The starting design was a nanobody directed at an antibiotic biosynthesis monooxygenase from Actinomycetes, or possibly one domain of that enzyme. Every structure and binding outcome described here was computed, not measured.

Target sequence: MVLEVALIDVVPGSEDAMAAAYGEARTVITAAEGCRSARMTRGVETPDRFVLLVEWDSVEAHEAFRASEAFGRWRALIGPHFAGPPRVEHFTDV

Starting nanobody: QVQLVESGGGLVQAGGSLRLSCAASGFTYPILFVAWYRQAPGKEREWVAAIVSRNDALRYADSVKGRFTISRDNAKNTVYLQMNSLKPEDTAVYYCNVRAWVSPLESGSYWGQGTQVTVSA

Predicted structure:
């Protein structure tokens, strides 16, 4: 099991729209095979920076989602609010 | 050294116009967006307008749409905020804000010191 951490810079003024779009997009990613949970967070100090936290069975499960038709729906919903490409890494518990 | 220098603030009567400038220098990595924010006394800082670097999209807060125009002059590395039909509620310190990469993996925010805009009734 791995934790995906995605750092997302959101276009200024789009923060509320991003949060609303995630409300719909959440079901797309949580329905993906190997997704255990998803959580979108918004910066307190930097409100236009978001952090997406997703538990996957494996990095391969996440990569399979990125290759899927569902990823296209995911990106169409939230991608318009990105100021640039997300920075993504995977982590395991210590 | 990264620098952002705002100018063009001042005192103006309601209905008047001002043009703010933000001169940017010292960036070594690409800029993600340039924005104007403002902060009135006793209020939280609020976003006003932005240019998104990837597609040059112009974005505005609802409170300023139709009255304010953001633009830039790439030859001068300068971003402008043209403020028309000014109202007393536009009174604030206006800040230039840049989000830029600081490394291949990280972004950071840069802020100017601000310029005061005062709109009298």
């Amino acid at each position: 099991m791995v934790l995906e951490v995605a750092l997302i810079d959101v276009v200024p003024g789009s923060e509320d729209a991003m949060a609303a779009a995630y409300g719909e997009a959440r079901t797309v990613i949580t329905a993906a095979e190997g997704c255990r949970s998803a959580r979108m967070t918004r910066g307190v100090e930097t409100p236009d920076r978001f952090v997406l936290l997703v538990e996957w069975d494996s990095v391969e499960a996440h990569e399979a989602f990125r290759a899927s038709e569902a990823f296209g729906r995911w990106r169409a919903l939230i991608g318009p609010h990105f100021a640039g490409p997300p920075r993504v890494e995977h982590f395991t518990d210590v | 050294q990264v620098q952002l220098v705002e100018s063009g603030g001042g005192l103006v009567q309601a209905g008047g116009s001002l043009r703010l400038s933000c001169a940017a220098s010292g960036f070594t990595y690409p800029i993600l967006f340039v924005a104007w924010y403002r902060q009135a006394p006793g209020k939280e800082r609020e976003w006003v307008a932005a240019i998104v670097s990837r597609n040059d999209a112009l974005r505005y807060a609802d409170s300023v749409k139709g009255r304010f125009t953001i633009s830039r002059d790439n030859a001068k590395n300068t971003v402008y905020l043209q403020m028309n039909s000014l109202k007393p509620e536009d009174t604030a310190v206006y800040y230039c804000n840049v989000r830029a990469w600081v490394s291949p993996l990280e972004s950071g925010s840069y802020w100017g010191q601000g310029t005061q805009v005062t709109v009298s009734a």

Residues are numbered sequentially along each chain, without an antibody numbering scheme. The nanobody sat across several target loops and the adjoining strands. In CDR1, Leu32 lay against the target's Asp9 and Ala83, and Phe33 against Pro12 and Ala83. Framework Trp47 and the CDR2 residues Ala50, Val52 and Arg59 covered the target loop from Val11 to Gly13. In CDR3, Arg99 formed salt bridges with the target's Asp9 and Asp48, Ser107 hydrogen-bonded to Asp9 and Arg49, and Trp101 rested on Pro85 and Arg87.

With Trp101→Ile/Leu105→Arg, the binder likely ranked above the starting design. Ile101 gave up the tryptophan's contacts with the target's Pro85 and Arg87. Leu105 had only grazed Arg87, whereas Arg105 lay against the target's Glu89 and formed a salt bridge with it. That charge pair plausibly outweighed the lost packing, although neither swap was tested alone. Both were carried forward in the best design so far.

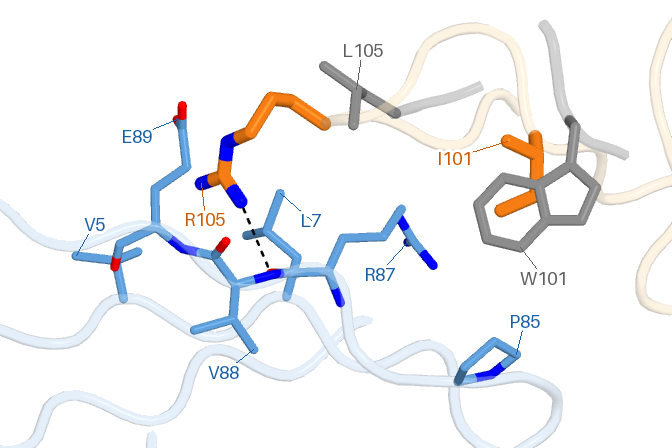
Trp101→Ile/Leu105→Arg near the target's Pro85, Arg87 and Glu89, with old side chains gray, new ones orange and target residues blue. These views use one predicted model apiece and draw its polar contacts as dashes; the text counts only contacts that most of the models share.

In the model, Leu32→Phe/Arg59→Tyr appeared to leave the binder far worse at binding. Leu32 had fitted against the target's Asp9 and Ala83, and Arg59 against Val11. The mutant could not be placed reliably on the target, so its new contacts were unknown. Either rigid ring may have fitted poorly where a more flexible side chain had been.

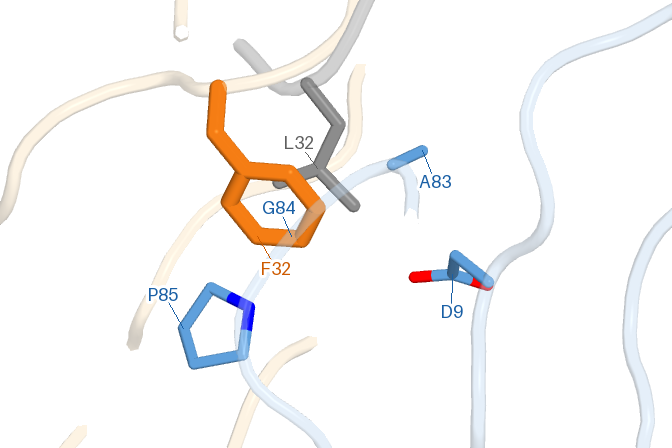
Leu32→Phe beside the target's Asp9, Ala83, Gly84 and Pro85.

Once the binder acquired Arg54→Gly/Ile101→Arg, the complex was predicted to be much less stable, with no dependable binding geometry. In the best design so far, Arg54 of CDR2 hydrogen-bonded to the backbone of the target's Pro80 and Phe82, which glycine has no side chain to reach. Ile101 had no lasting contact, but an arginine there may have been repelled by the target's Arg87.

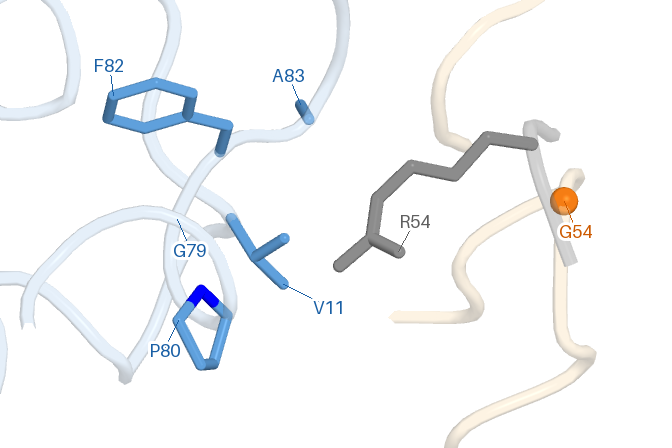
Arg54→Gly near the target's Gly79, Pro80, Phe82 and Ala83.

The Arg99→Asn/Arg105→Asn mutant likely ranked far below the best design so far, and its position on the target was uncertain. Arg99 had paired with the target's Asp9 and Asp48, despite lying near the like-charged Arg49, and Arg105 had paired with Glu89. Short, neutral asparagine cannot form salt bridges, so the result suggested that at least one of these charges mattered.

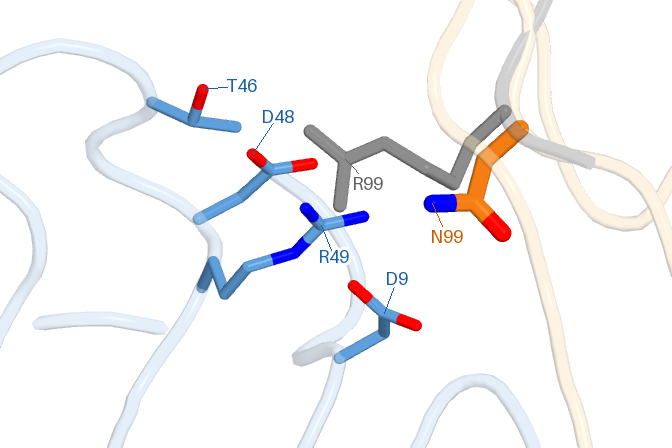
Arg99→Asn among the target's Asp9, Thr46, Asp48 and Arg49.

Modelled binding was also far worse with Val52→Tyr/Ser107→Thr, which gave no trustworthy complex. Tyrosine is much larger than the valine that had sat against the target's Val11. Threonine keeps the hydroxyl of Ser107, which had bonded to the target's Asp9 and Arg49, but adds a methyl group. Crowding at either site was possible.

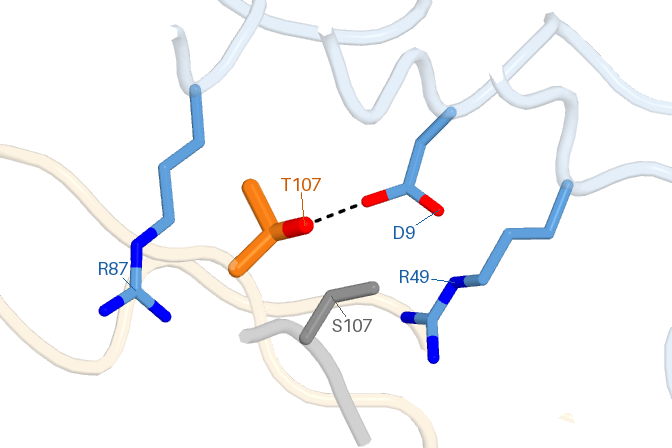
Ser107→Thr with the target's Asp9, Arg49 and Arg87.

With Ser107→Arg alone, the complex was expected to be much less stable, and no convincing arrangement emerged. Serine had bonded to the target's Asp9 through its side chain, and to Arg49 through both side chain and backbone. Arginine might seem a good partner for Asp9, but it also brings bulk and positive charge close to Arg49. This single swap suggested that the site needed a small hydrogen-bonding residue.

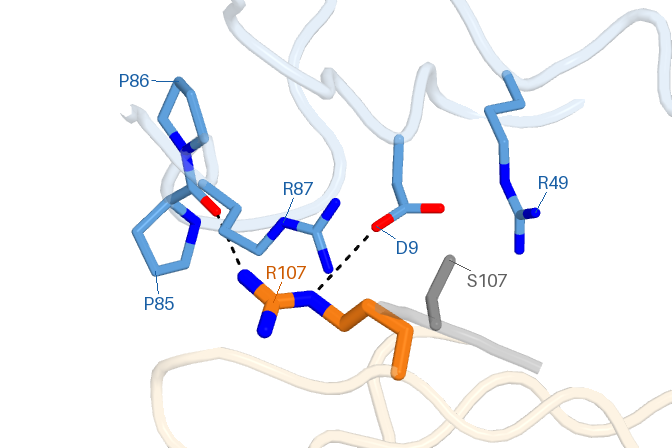
Ser107→Arg near the target's Asp9, Arg49, Pro85 and Arg87.

Carrying Arg59→Tyr/Ser107→Phe, the binder likely fell far below the best design so far and had no well-defined placement. Phenylalanine offers no hydroxyl for the target's Asp9 and Arg49, and is far bulkier than serine. That could account for the loss, though the tyrosine replacing Arg59 beside the target's Val11 may have contributed.

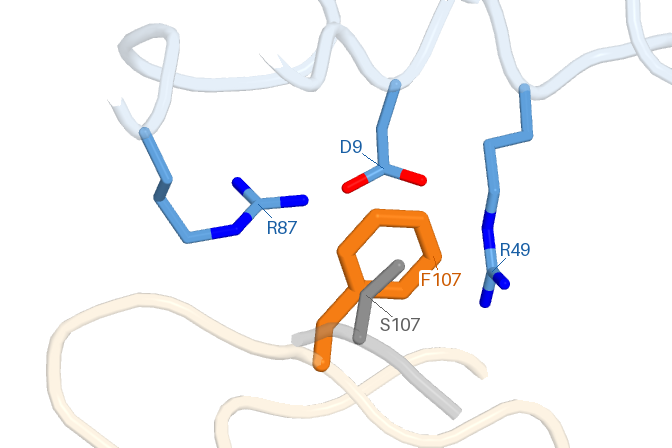
Ser107→Phe laid onto the earlier design's pose, with the target's Asp9, Arg49 and Arg87.

Phe33→Leu/Arg105→Val appeared to make the binder much poorer in the model, leaving its orientation unresolved. Leucine has less surface than the ring that had covered the target's Pro12 and Ala83, and valine cannot keep the salt bridge to Glu89. Two separate patches were altered at once, so neither swap could take the blame alone.

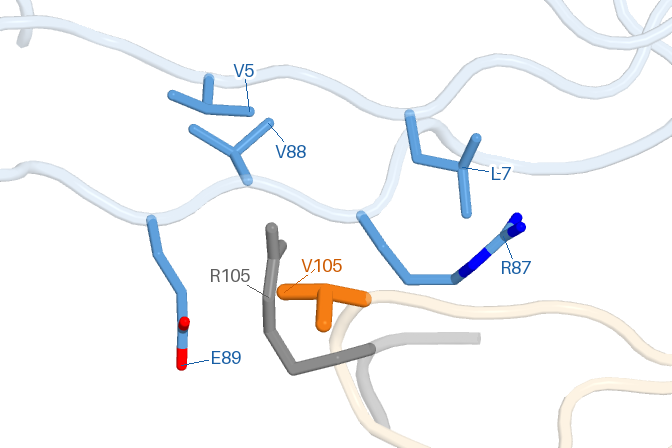
Arg105→Val near the target's Leu7, Arg87 and Glu89.

Given Arg59→Phe/Ile101→Arg, the predicted complex was far less stable and could not be pinned down. Phenylalanine might have been expected to suit the target's hydrophobic Val11, which Arg59 had touched, while position 101 had no steady contact to lose. The old contacts therefore did not explain the result.

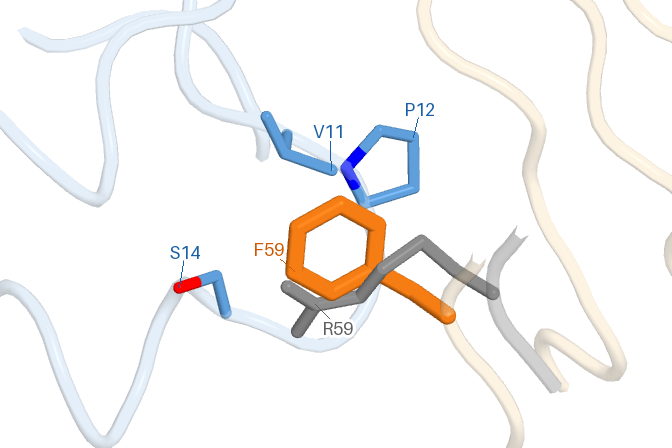
Arg59→Phe beside the target's Val11, Pro12 and Ser14.

With Phe33→Met/Ala35→Val, both in CDR1, the binder likely ranked far below the best design so far, again without a credible placement. Flexible methionine lacks the flat face that Phe33 had presented to the target's Pro12 and Ala83. Ala35 had only brushed Pro12, but a branched valine may have crowded neighbouring binder residues.

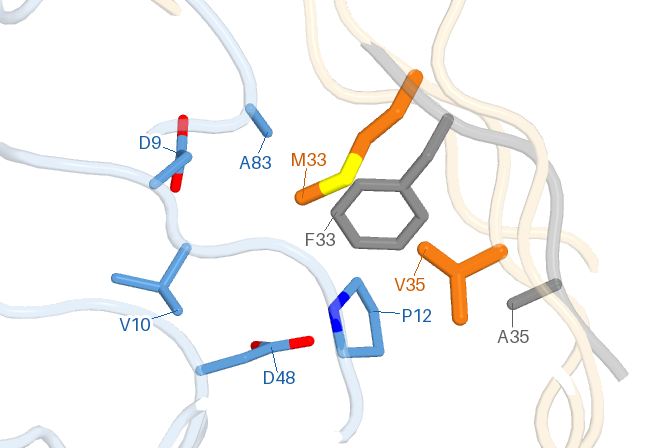
Phe33→Met/Ala35→Val around the target's Pro12, Asp48 and Ala83.

In the model, Ala35→Ile/Ile101→Asp left the binder far worse at binding, with no reliable fit. Isoleucine added still more bulk near the target's Pro12, and aspartate put a charge at a position with no steady partner. Mutants with either sign of charge at 101 had now fared badly, so simple repulsion from the target's Arg87 could not explain them all.

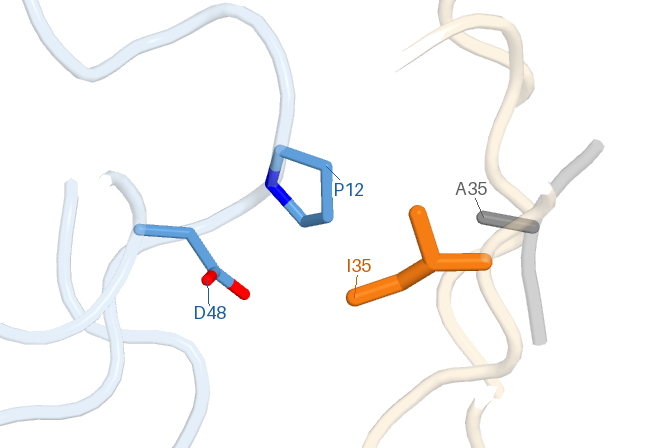
Ala35→Ile near the target's Pro12 and Asp48.

When the binder took on Arg54→Tyr, the complex was computed to be less stable. Tyrosine settled against the target's Ala83, but the hydrogen bonds to the backbone of Pro80 and Phe82 disappeared. Backbone carbonyls at the end of a helix are good acceptors for arginine, and the new packing apparently did not make up for losing them.

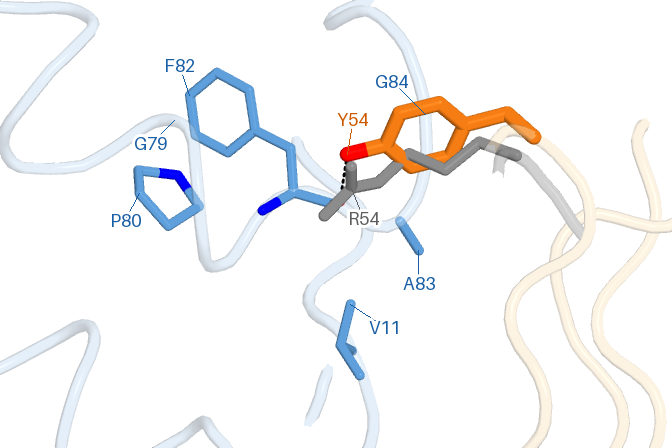
Arg54→Tyr near the target's Pro80, Phe82 and Ala83.

The CDR3 mutant Gly108→Ile likely ranked alongside the best design so far. Glycine and isoleucine both made only glancing contact with the target's Arg49. The position seemed to have room for a branched side chain without offering it a new partner, and the swap was not kept.

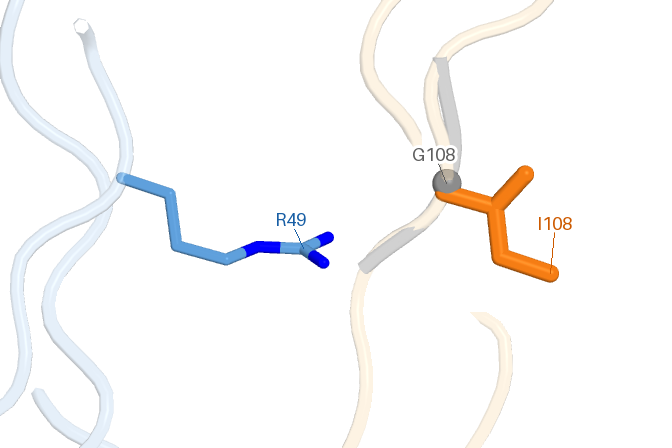
Gly108→Ile beside the target's Arg49.

Ala35→Ile/Ser107→Arg appeared to leave modelled binding far worse, and the docking was unreliable. Replacing Ser107, the partner of the target's Asp9 and Arg49, with arginine had already caused a large drop by itself. This mutant thus said little about isoleucine near the target's Pro12, except that it offered no rescue.

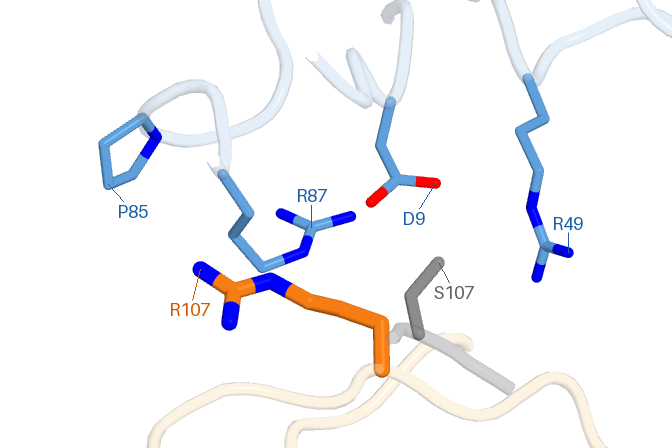
Ser107→Arg laid onto the earlier design's pose, with the target's Asp9, Arg49, Pro85 and Arg87.

With Phe33→Trp, the complex was predicted to be more stable. Tryptophan kept the packing against the target's Pro12 and Ala83 and reached Asp48 as well. Aromatic faces sit well on proline, and the larger ring probably helped by covering more of the target while preserving that fit. Trp33 was carried forward into the new best design so far.

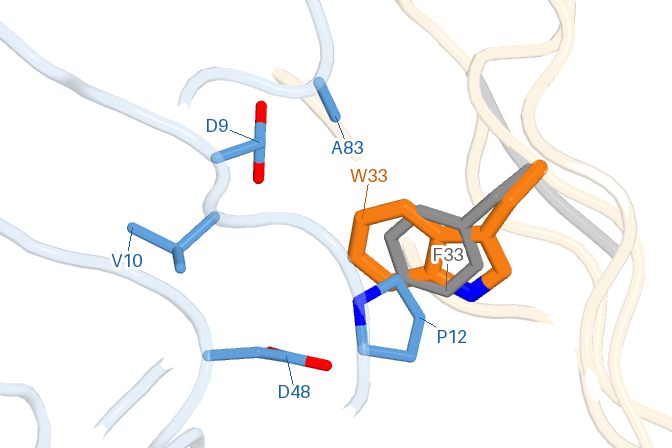
Phe33→Trp among the target's Pro12, Asp48 and Ala83.

Bearing Val52→Leu/Glu106→Thr, the binder likely ranked level with the best design so far. Leucine lay against the target's Val11 as valine had, and threonine in CDR3 only skimmed Arg87, like the glutamate before it. That glutamate had formed no salt bridge, which may be why its charge seemed dispensable. Neither swap was retained from this mutant.

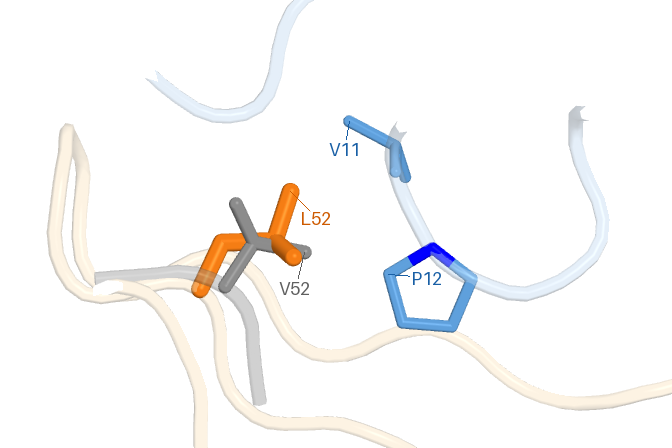
Val52→Leu beside the target's Val11 and Pro12.

In the model, Tyr29→Phe/Val52→Leu made the binder far worse, with no secure placement. Tyr29 in CDR1 had no lasting target contact, and leucine had just been accommodated against the target's Val11, so the contacts gave no explanation. The tyrosine hydroxyl may have supported the binder's own loop, but that remained a guess.

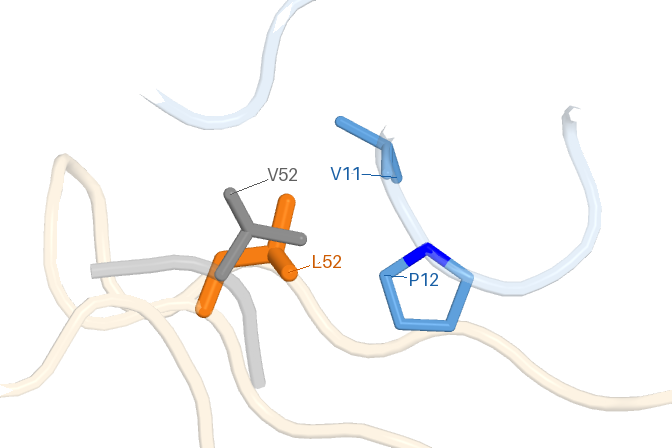
Val52→Leu with the target's Val11 and Pro12.

Once the binder acquired Val52→Leu/Gly108→Val, the complex was expected to be more stable. The contacts at these positions hardly changed: Leu52 still met the target's Val11, and Val108 only grazed Arg49. Leucine may have fitted more snugly, or valine may have stiffened CDR3, but neither was isolated, and similar swaps had earlier brought no gain. Both were carried forward in the new best design so far.

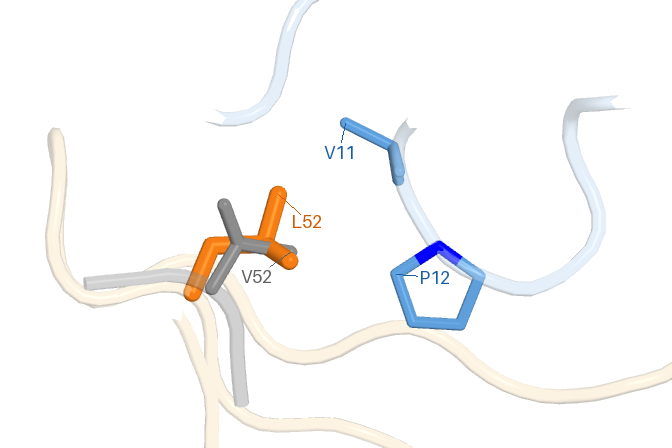
Val52→Leu next to the target's Val11 and Pro12.

With Arg59→Phe/Pro104→Glu, the binder likely ranked far below the best design so far. Phe59 pressed against the target's Val11, which Arg59 by then only brushed, while Glu104 stayed as marginal to Arg87 as proline had been. Elsewhere, the binder's Arg54 lost its hydrogen bond to the backbone of Pro80 and gained one to that of Ala83. This shift, or a looser CDR3 without its proline, may have outweighed the added packing.

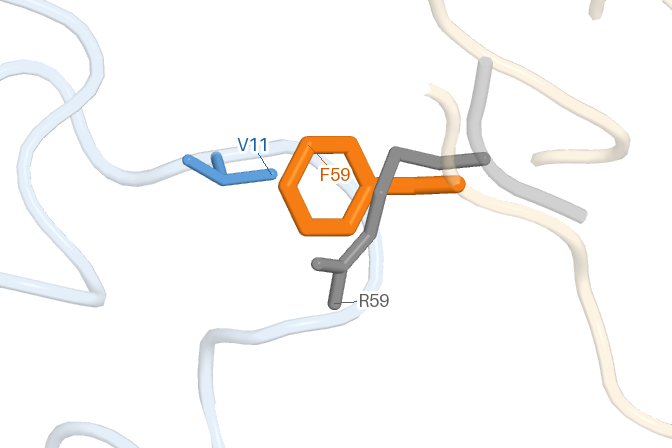
Arg59→Phe against the target's Val11.

The best design overall carried Phe33→Trp/Val52→Leu/Trp101→Ile/Leu105→Arg/Gly108→Val. It was predicted to bind far better than the starting design, though its modelled interface was only moderately certain.

Final nanobody: QVQLVESGGGLVQAGGSLRLSCAASGFTYPILWVAWYRQAPGKEREWVAAILSRNDALRYADSVKGRFTISRDNAKNTVYLQMNSLKPEDTAVYYCNVRAIVSPRESVSYWGQGTQVTVSA

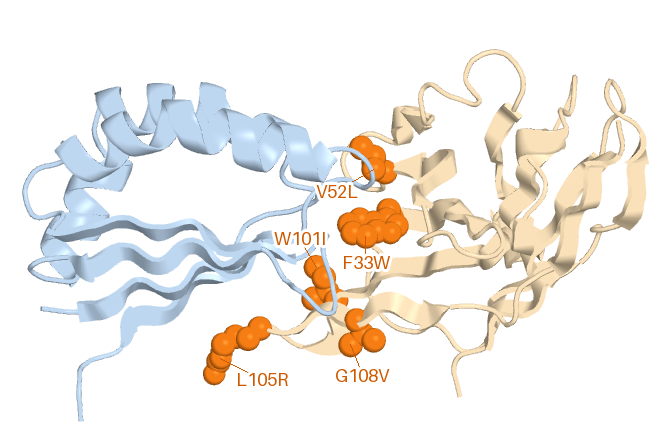
The final complex, with the target pale blue, the binder pale orange and side chains that differ from the start as orange spheres.

For this target, the predictions favored a hydrophobic cover over the Val11 to Gly13 loop and Ala83, supplied by the binder's Leu32, Trp33, Trp47, Ala50 and Leu52. Single swaps gave the clearest support for three choices: a large aromatic ring at binder position 33, arginine at 54 to bond with the backbone of the target's Pro80 and Phe82, and a small serine at 107, which in the final design bonded to Asp9, Arg49 and Arg87. The predictions also favored positive side chains facing the target's acidic residues, with Arg99 at Asp9 and Asp48 and Arg105 at Glu89, while position 108 accepted a branched hydrophobic residue.

They argued most directly against arginine at binder position 107 and tyrosine at 54. Rings at 32 or 59, tyrosine at 52, non-aromatic residues at 33, extra bulk at 35, charge at 101 and the loss of Tyr29 or Pro104 also accompanied poor predicted binding, but only in paired swaps, so each is a caution rather than a firm rule.